Scientist: Our target is a carrier domain-containing protein from Streptomycetaceae, possibly just one domain of it, and our binder is a nanobody.

The target sequence is: MGESFVLNAESDEPTPTEARVTAIWAEVLQHDAFGPDDNFFAVGGHSMTATLVTYQLRDEWGVEFPLTLIFEHSTVRELASMIDRAKAEAVDSDTVTG

The starting nanobody is: EVQLVESGGGLVQPGGSLTLSCAASGSTSSIIAMAWYRQAPGKKRELVAGIDKSGNTAYMDSVKGRFTISRDNAKNSVYLQMNSLRAEDTAVYYCAAFLLSSSGSGGLQGYWGQGTLVTVSS

Computed backbone of the complex, before any changes:
């Protein structure tokens, strides 16, 4: 029973995508009292802030994100993982099909 | 396509008040939310306040209790009442409108006005 319950499988450092998503949430929510596994709506999110976050994510990555994205992937970690998968799949699809 | 025209900026003394207005025209029925951002010299553009079709609002902490965002659906307009102005409120204020795109994905689109300057100086 020697494992740290917080940091064993992930580093202390956020991924680049997690860092940028965190910054966007903090700007929109006006606080940074959340970690990568906290639910957006539990830390002060609602429909207006979801709209603002979704727009800034589209602006940041230039990828078509639906407004439902943050409801389906409600944590920084999930959202960052989905973004990274979408980027990786686009590259793999080009390679495979091309 | 949406066009946004801001007005109401100007020079004001600390402690003073201004009302900013933003009128939307064009395909305004698709607008789901409108917001005010600001950018001070040498700083990144930052959210000030937003309001959606249901009346839900978001404010940056430093303006809560001093600024009020409101909307007039009949005029497709959003307003920012700014009270108790401080030197740090000096910035160019930009209106933004957020729309659901009809392009395949149903993604979110944004339109921006030209900006209106607010200067708070004694």

Where do they meet?

Colleague: Mainly on a helical stretch of the target, from S47 to R58, and nearby loops. All structures and effects on binding here are computed predictions, not measurements. Numbering the nanobody sequentially, its CDR2 meets target H46, S47 and M48, its CDR3 covers T51 and Y55, and its framework reaches Q30, L52 and Y55.

Scientist: What happens with N56R in CDR2 and L108T in CDR3?

Colleague: The pair is predicted to be severely damaging. Binder N56 hydrogen-bonds to target S47, while L108 lies against target T51, T54 and Y55. The variant cannot be placed reliably. Arginine may be too long, or threonine too small and polar, but their effects cannot be separated.

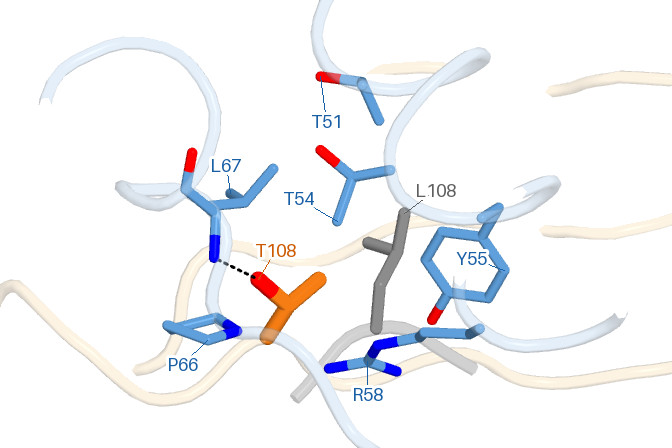
L108T near target T51, T54, Y55 and R58, with the old side chain gray, the new one orange and target residues blue. Each close-up shows one of several predicted models, with close polar atoms joined by dashes; some don't hold up in repeat predictions, and the text doesn't count them.

Scientist: And D52R in CDR2 with S105P in CDR3?

Colleague: That is computed to be strongly unfavorable, leaving no dependable binding mode. Binder D52 hydrogen-bonds to target S47 and rests against M48, where a long, positive arginine may fit poorly. Binder S105 only grazes target E64 and P66, though proline could distort its loop.

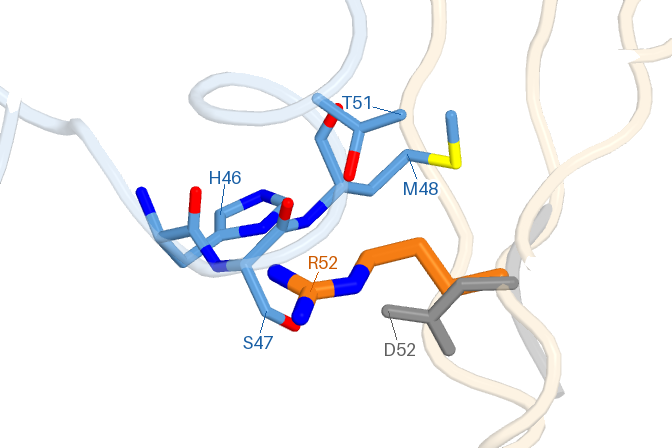
D52R, overlaid on the earlier pose, near target H46, S47 and M48.

Scientist: What about Q109E alone, in CDR3?

Colleague: It is computed to be favorable, and this variant becomes the running best. The glutamine skims target Y55 and R58, and the glutamate skims only Y55. A negative charge may suit the surroundings of R58, but the contacts don't explain the gain.

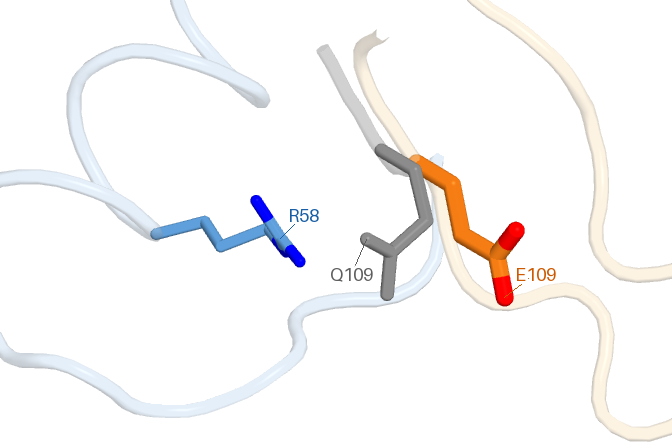
Q109E with target R58.

Scientist: Keeping that, suppose we add Y59F in CDR2 and S105L in CDR3?

Colleague: Together they are predicted to be very damaging. Binder Y59 and S105 make only glancing contact with target Q30 and E64, respectively, yet the variant has no convincing placement. Both substitutions remove a hydroxyl, but such light contacts leave the cause unclear.

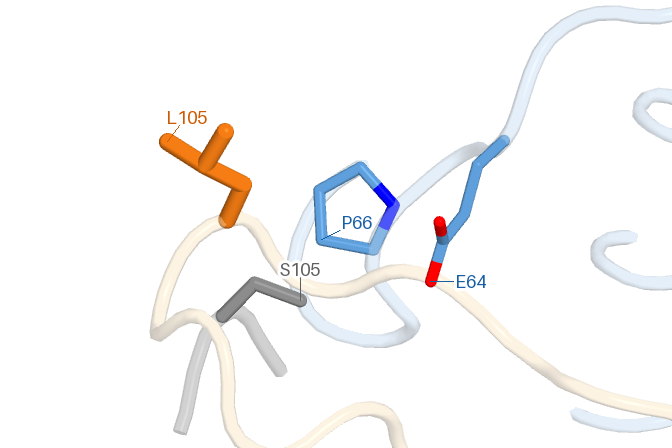
S105L, superimposed on the earlier pose, beside target E64 and P66.

Scientist: How does the single CDR3 substitution F98L fare?

Colleague: It is computed to be highly unfavorable. The binder's F98 ring sits against target T51, L52 and Y55, and with leucine no reliable complex emerges. Hydrophobicity alone seems insufficient, so the broad, flat ring probably matters.

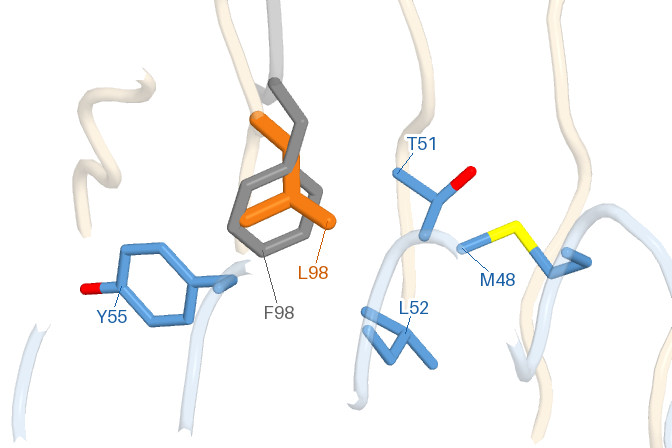
F98L among target T51, L52 and Y55.

Scientist: And F98Y, together with I51V in CDR2?

Colleague: This variant is also predicted to be severely damaging, with its position unresolved. Tyrosine keeps the ring but adds a hydroxyl, which may be costly to bury near target L52 and Y55. Binder I51 only brushes target M48, though shortening it could contribute.

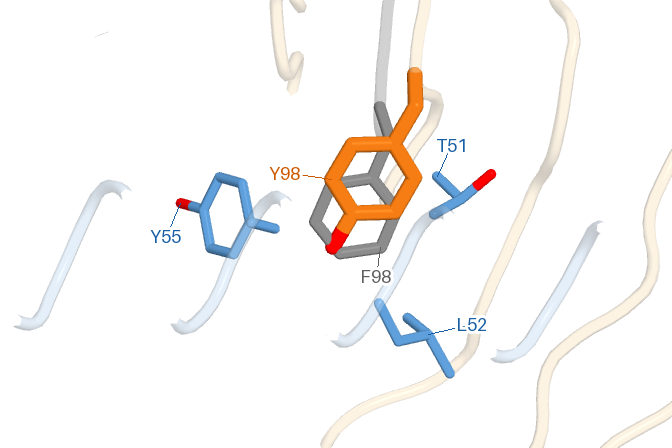
F98Y beside target T51, L52 and Y55.

Scientist: What do L108V and G110I do in CDR3?

Colleague: They are computed to be strongly unfavorable, and no trustworthy pose results. Valine may not reach across target T51, T54 and Y55 as leucine does. Binder G110 lightly touches Y55, and isoleucine could crowd that spot or restrict the loop.

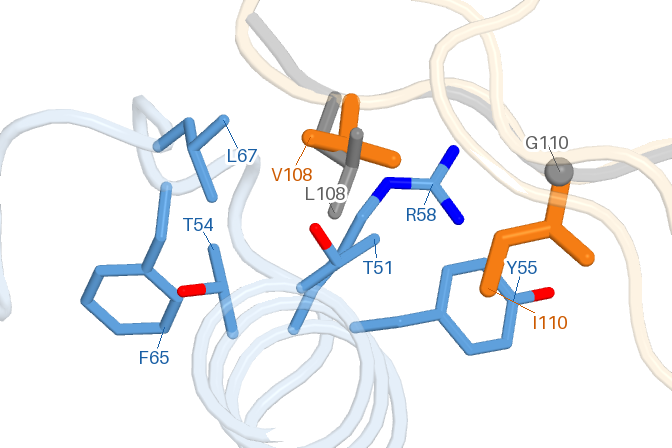
L108V and G110I, overlaid on the earlier pose, near target T51, T54, Y55 and R58.

Scientist: How about A58L in CDR2?

Colleague: That substitution is predicted to be highly damaging. The alanine just reaches target M48, T49 and L52. Leucine presses against M48, but hydrogen bonds disappear from binder D52 to the M48 backbone, from N56 to target S47, and from the T57 backbone to target H46. The extra bulk probably pushes CDR2 off its polar partners.

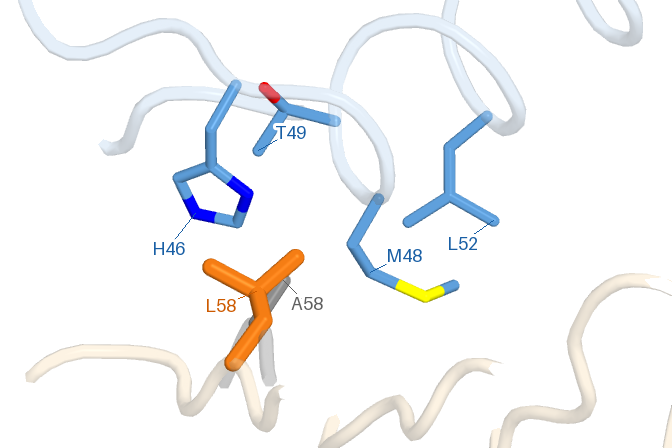
A58L with target H46, M48, T49 and L52.

Scientist: What does F98R do in CDR3?

Colleague: Arginine there is computed to be very unfavorable. The ring that covers target T51, L52 and Y55 gives way to a flexible, charged chain, and the binding mode becomes uncertain. That largely nonpolar patch probably offers little compensation for burying a charge.

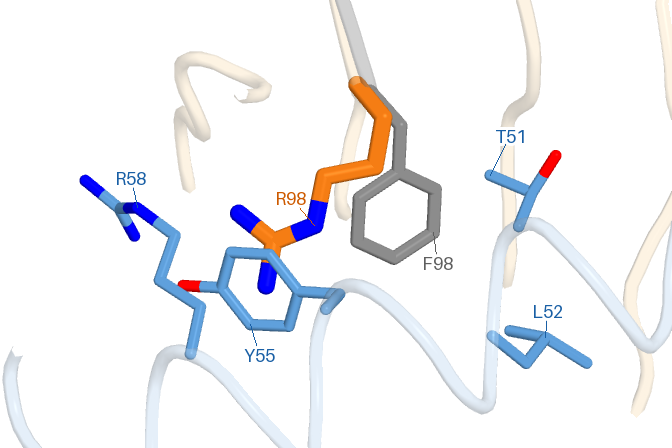
F98R, laid over the earlier pose, with target T51, L52, Y55 and R58.

Scientist: And D52T by itself, in CDR2?

Colleague: It is predicted to be severely damaging. In the running best, binder D52 hydrogen-bonds to target S47 and the M48 backbone, while the threonine variant has no credible pose. Aspartate suits the exposed backbone amides at the start of a helix, a role that neutral, branched threonine may not fill here.

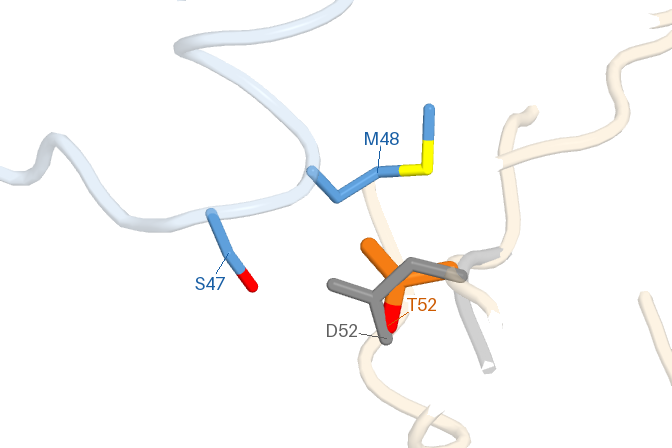
D52T, superimposed on the earlier pose, beside target S47 and M48.

Scientist: What if CDR2 takes both I51V and D52V?

Colleague: The combination is computed to be strongly unfavorable and cannot be placed with confidence. Valine's side chain cannot make aspartate's hydrogen bonds to target S47 and M48. That fits the threonine result, although I51V's share is unknown.

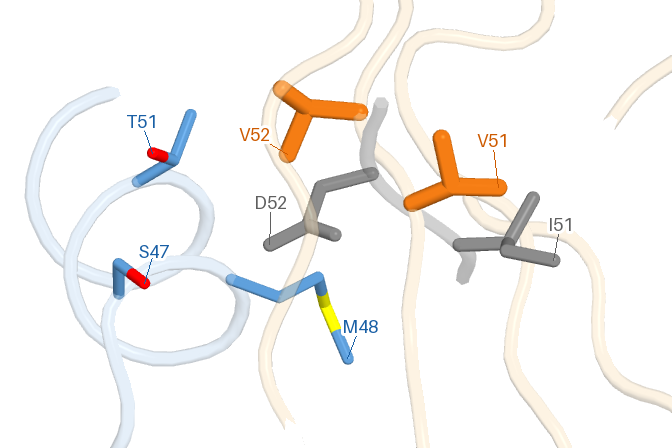
D52V and I51V near target S47, M48 and T51.

Scientist: How do T57S in CDR2 and L108N in CDR3 fare?

Colleague: They are predicted to be very damaging, with no settled pose. Binder T57 bonds to target H46 through its backbone, which serine could in principle preserve. Polar asparagine replacing leucine against target T51, T54 and Y55 seems the likelier problem, but neither substitution is isolated.

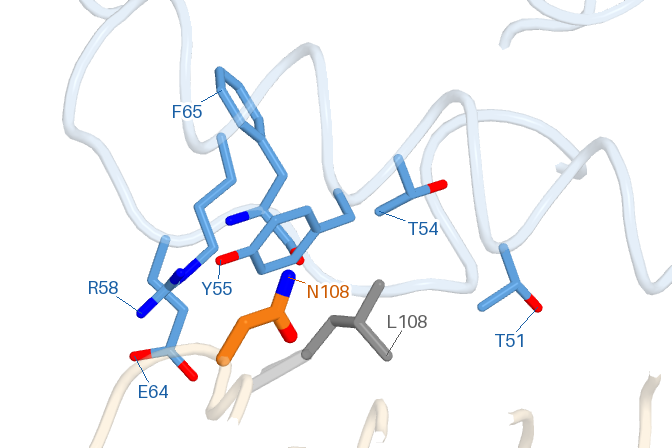
L108N, overlaid on the earlier pose, near target T51, T54, Y55 and R58.

Scientist: And F98R paired with S101R, both in CDR3?

Colleague: This pair is computed to be highly unfavorable, again without a reliable complex. Binder S101 grazes target E64, so arginine might find an opposite charge there, but it brings no evident rescue. F98R alone already produces a large predicted loss.

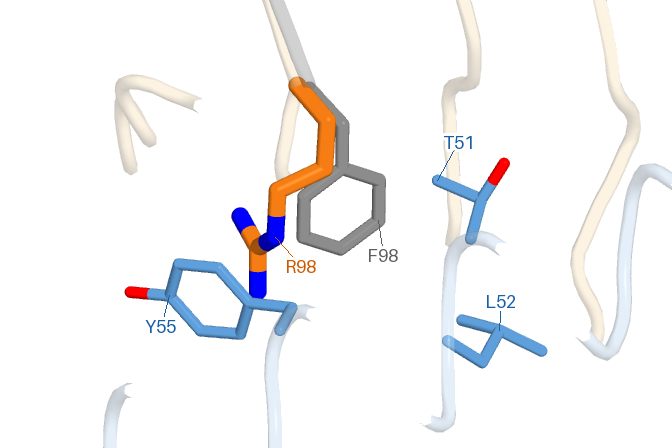
F98R, laid over the earlier pose, beside target T51, L52 and Y55.

Scientist: What about Y59S in CDR2 with G107I in CDR3?

Colleague: The variant is predicted to be advantageous, so both join Q109E in the running best. Where glycine hardly reaches target E64, F65 and P66, isoleucine nestles against them, and binder G106 gains a backbone-to-backbone hydrogen bond with target L67. Binder position 59 still only brushes target Q30. The added packing plausibly explains the gain, though Y59S may contribute.

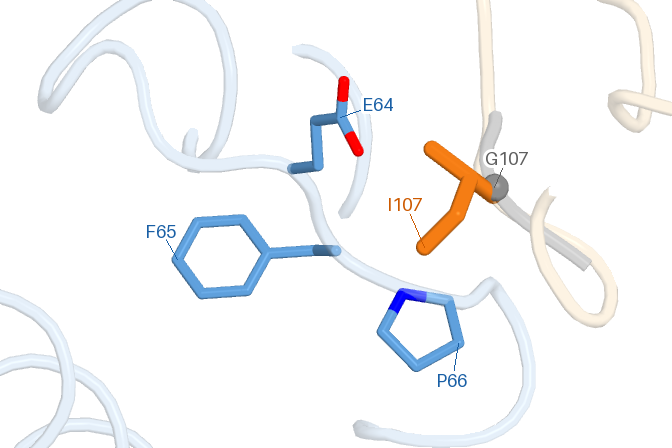
G107I with target E64, F65 and P66.

Scientist: From there, what do I51L in CDR2 and G110R in CDR3 do?

Colleague: They are computed to be strongly unfavorable. Binder I51 and G110 lightly touch target M48 and Y55, respectively, and the variant has no dependable placement. Arginine might crowd Y55 or repel target R58, but this variant alone cannot assign the cause.

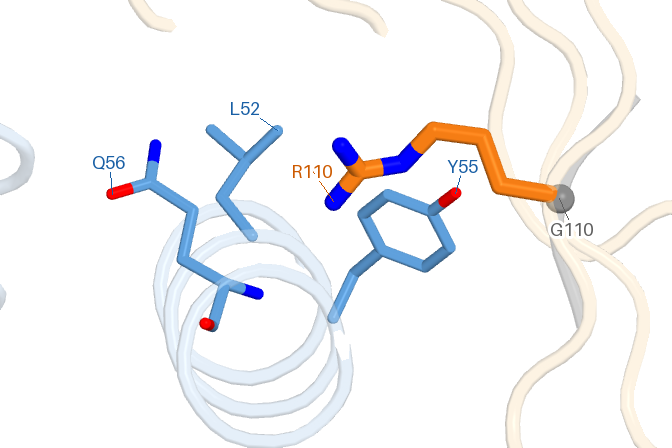
G110R near target L52, Y55 and Q56.

Scientist: And I51L with G110D?

Colleague: That pair is predicted to be advantageous, and both are carried forward. Binder L51 still only skims target M48, while D110 rests against target Y55 and forms a salt bridge with R58. Framework Y37 gains packing against target L52 and Y55 and a hydrogen bond to Q56, though binder W112 loses its hydrogen bond to Y55. Since the previous variant shares I51L, the difference between them lies at position 110, probably in its charge.

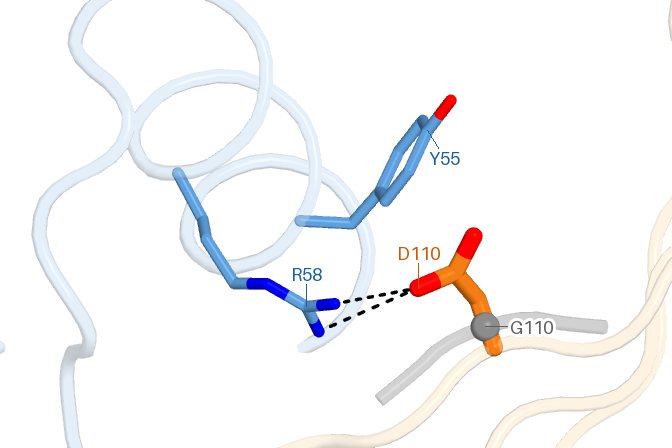
G110D beside target Y55 and R58.

Scientist: Which design comes out best overall?

Colleague: The one carrying I51L, Y59S, G107I, Q109E and G110D. It is computed to be far more favorable than the start, with a confidently predicted interface, although binder K44 lies near the like-charged target R20.

Its sequence is: EVQLVESGGGLVQPGGSLTLSCAASGSTSSIIAMAWYRQAPGKKRELVAGLDKSGNTASMDSVKGRFTISRDNAKNSVYLQMNSLRAEDTAVYYCAAFLLSSSGSGILEDYWGQGTLVTVSS

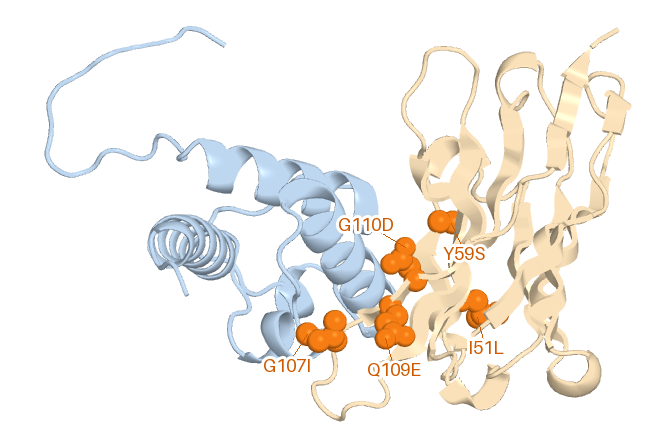
The final complex, with the target pale blue, the binder pale orange and side chains that differ from the start as orange spheres.

Scientist: So what does this target want from a binder?

Colleague: The predictions favor a hydrophobic center, with binder F98 against target T51, L52 and Y55, and probably L108 beside it, although that leucine only ever changes alongside another residue. In CDR2, they favor aspartate at 52 for target S47 and M48, and a small residue at 58 that leaves the N56 and T57 hydrogen bonds intact.

In CDR3 they also favor glutamate at 109 and, on the evidence of paired substitutions, isoleucine at 107 against the target's E64 to P66 loop and aspartate at 110 facing target R58. They argue against replacing binder F98 or D52, shortening L108 or making it polar, adding bulk at 58, and putting a positive charge at 110.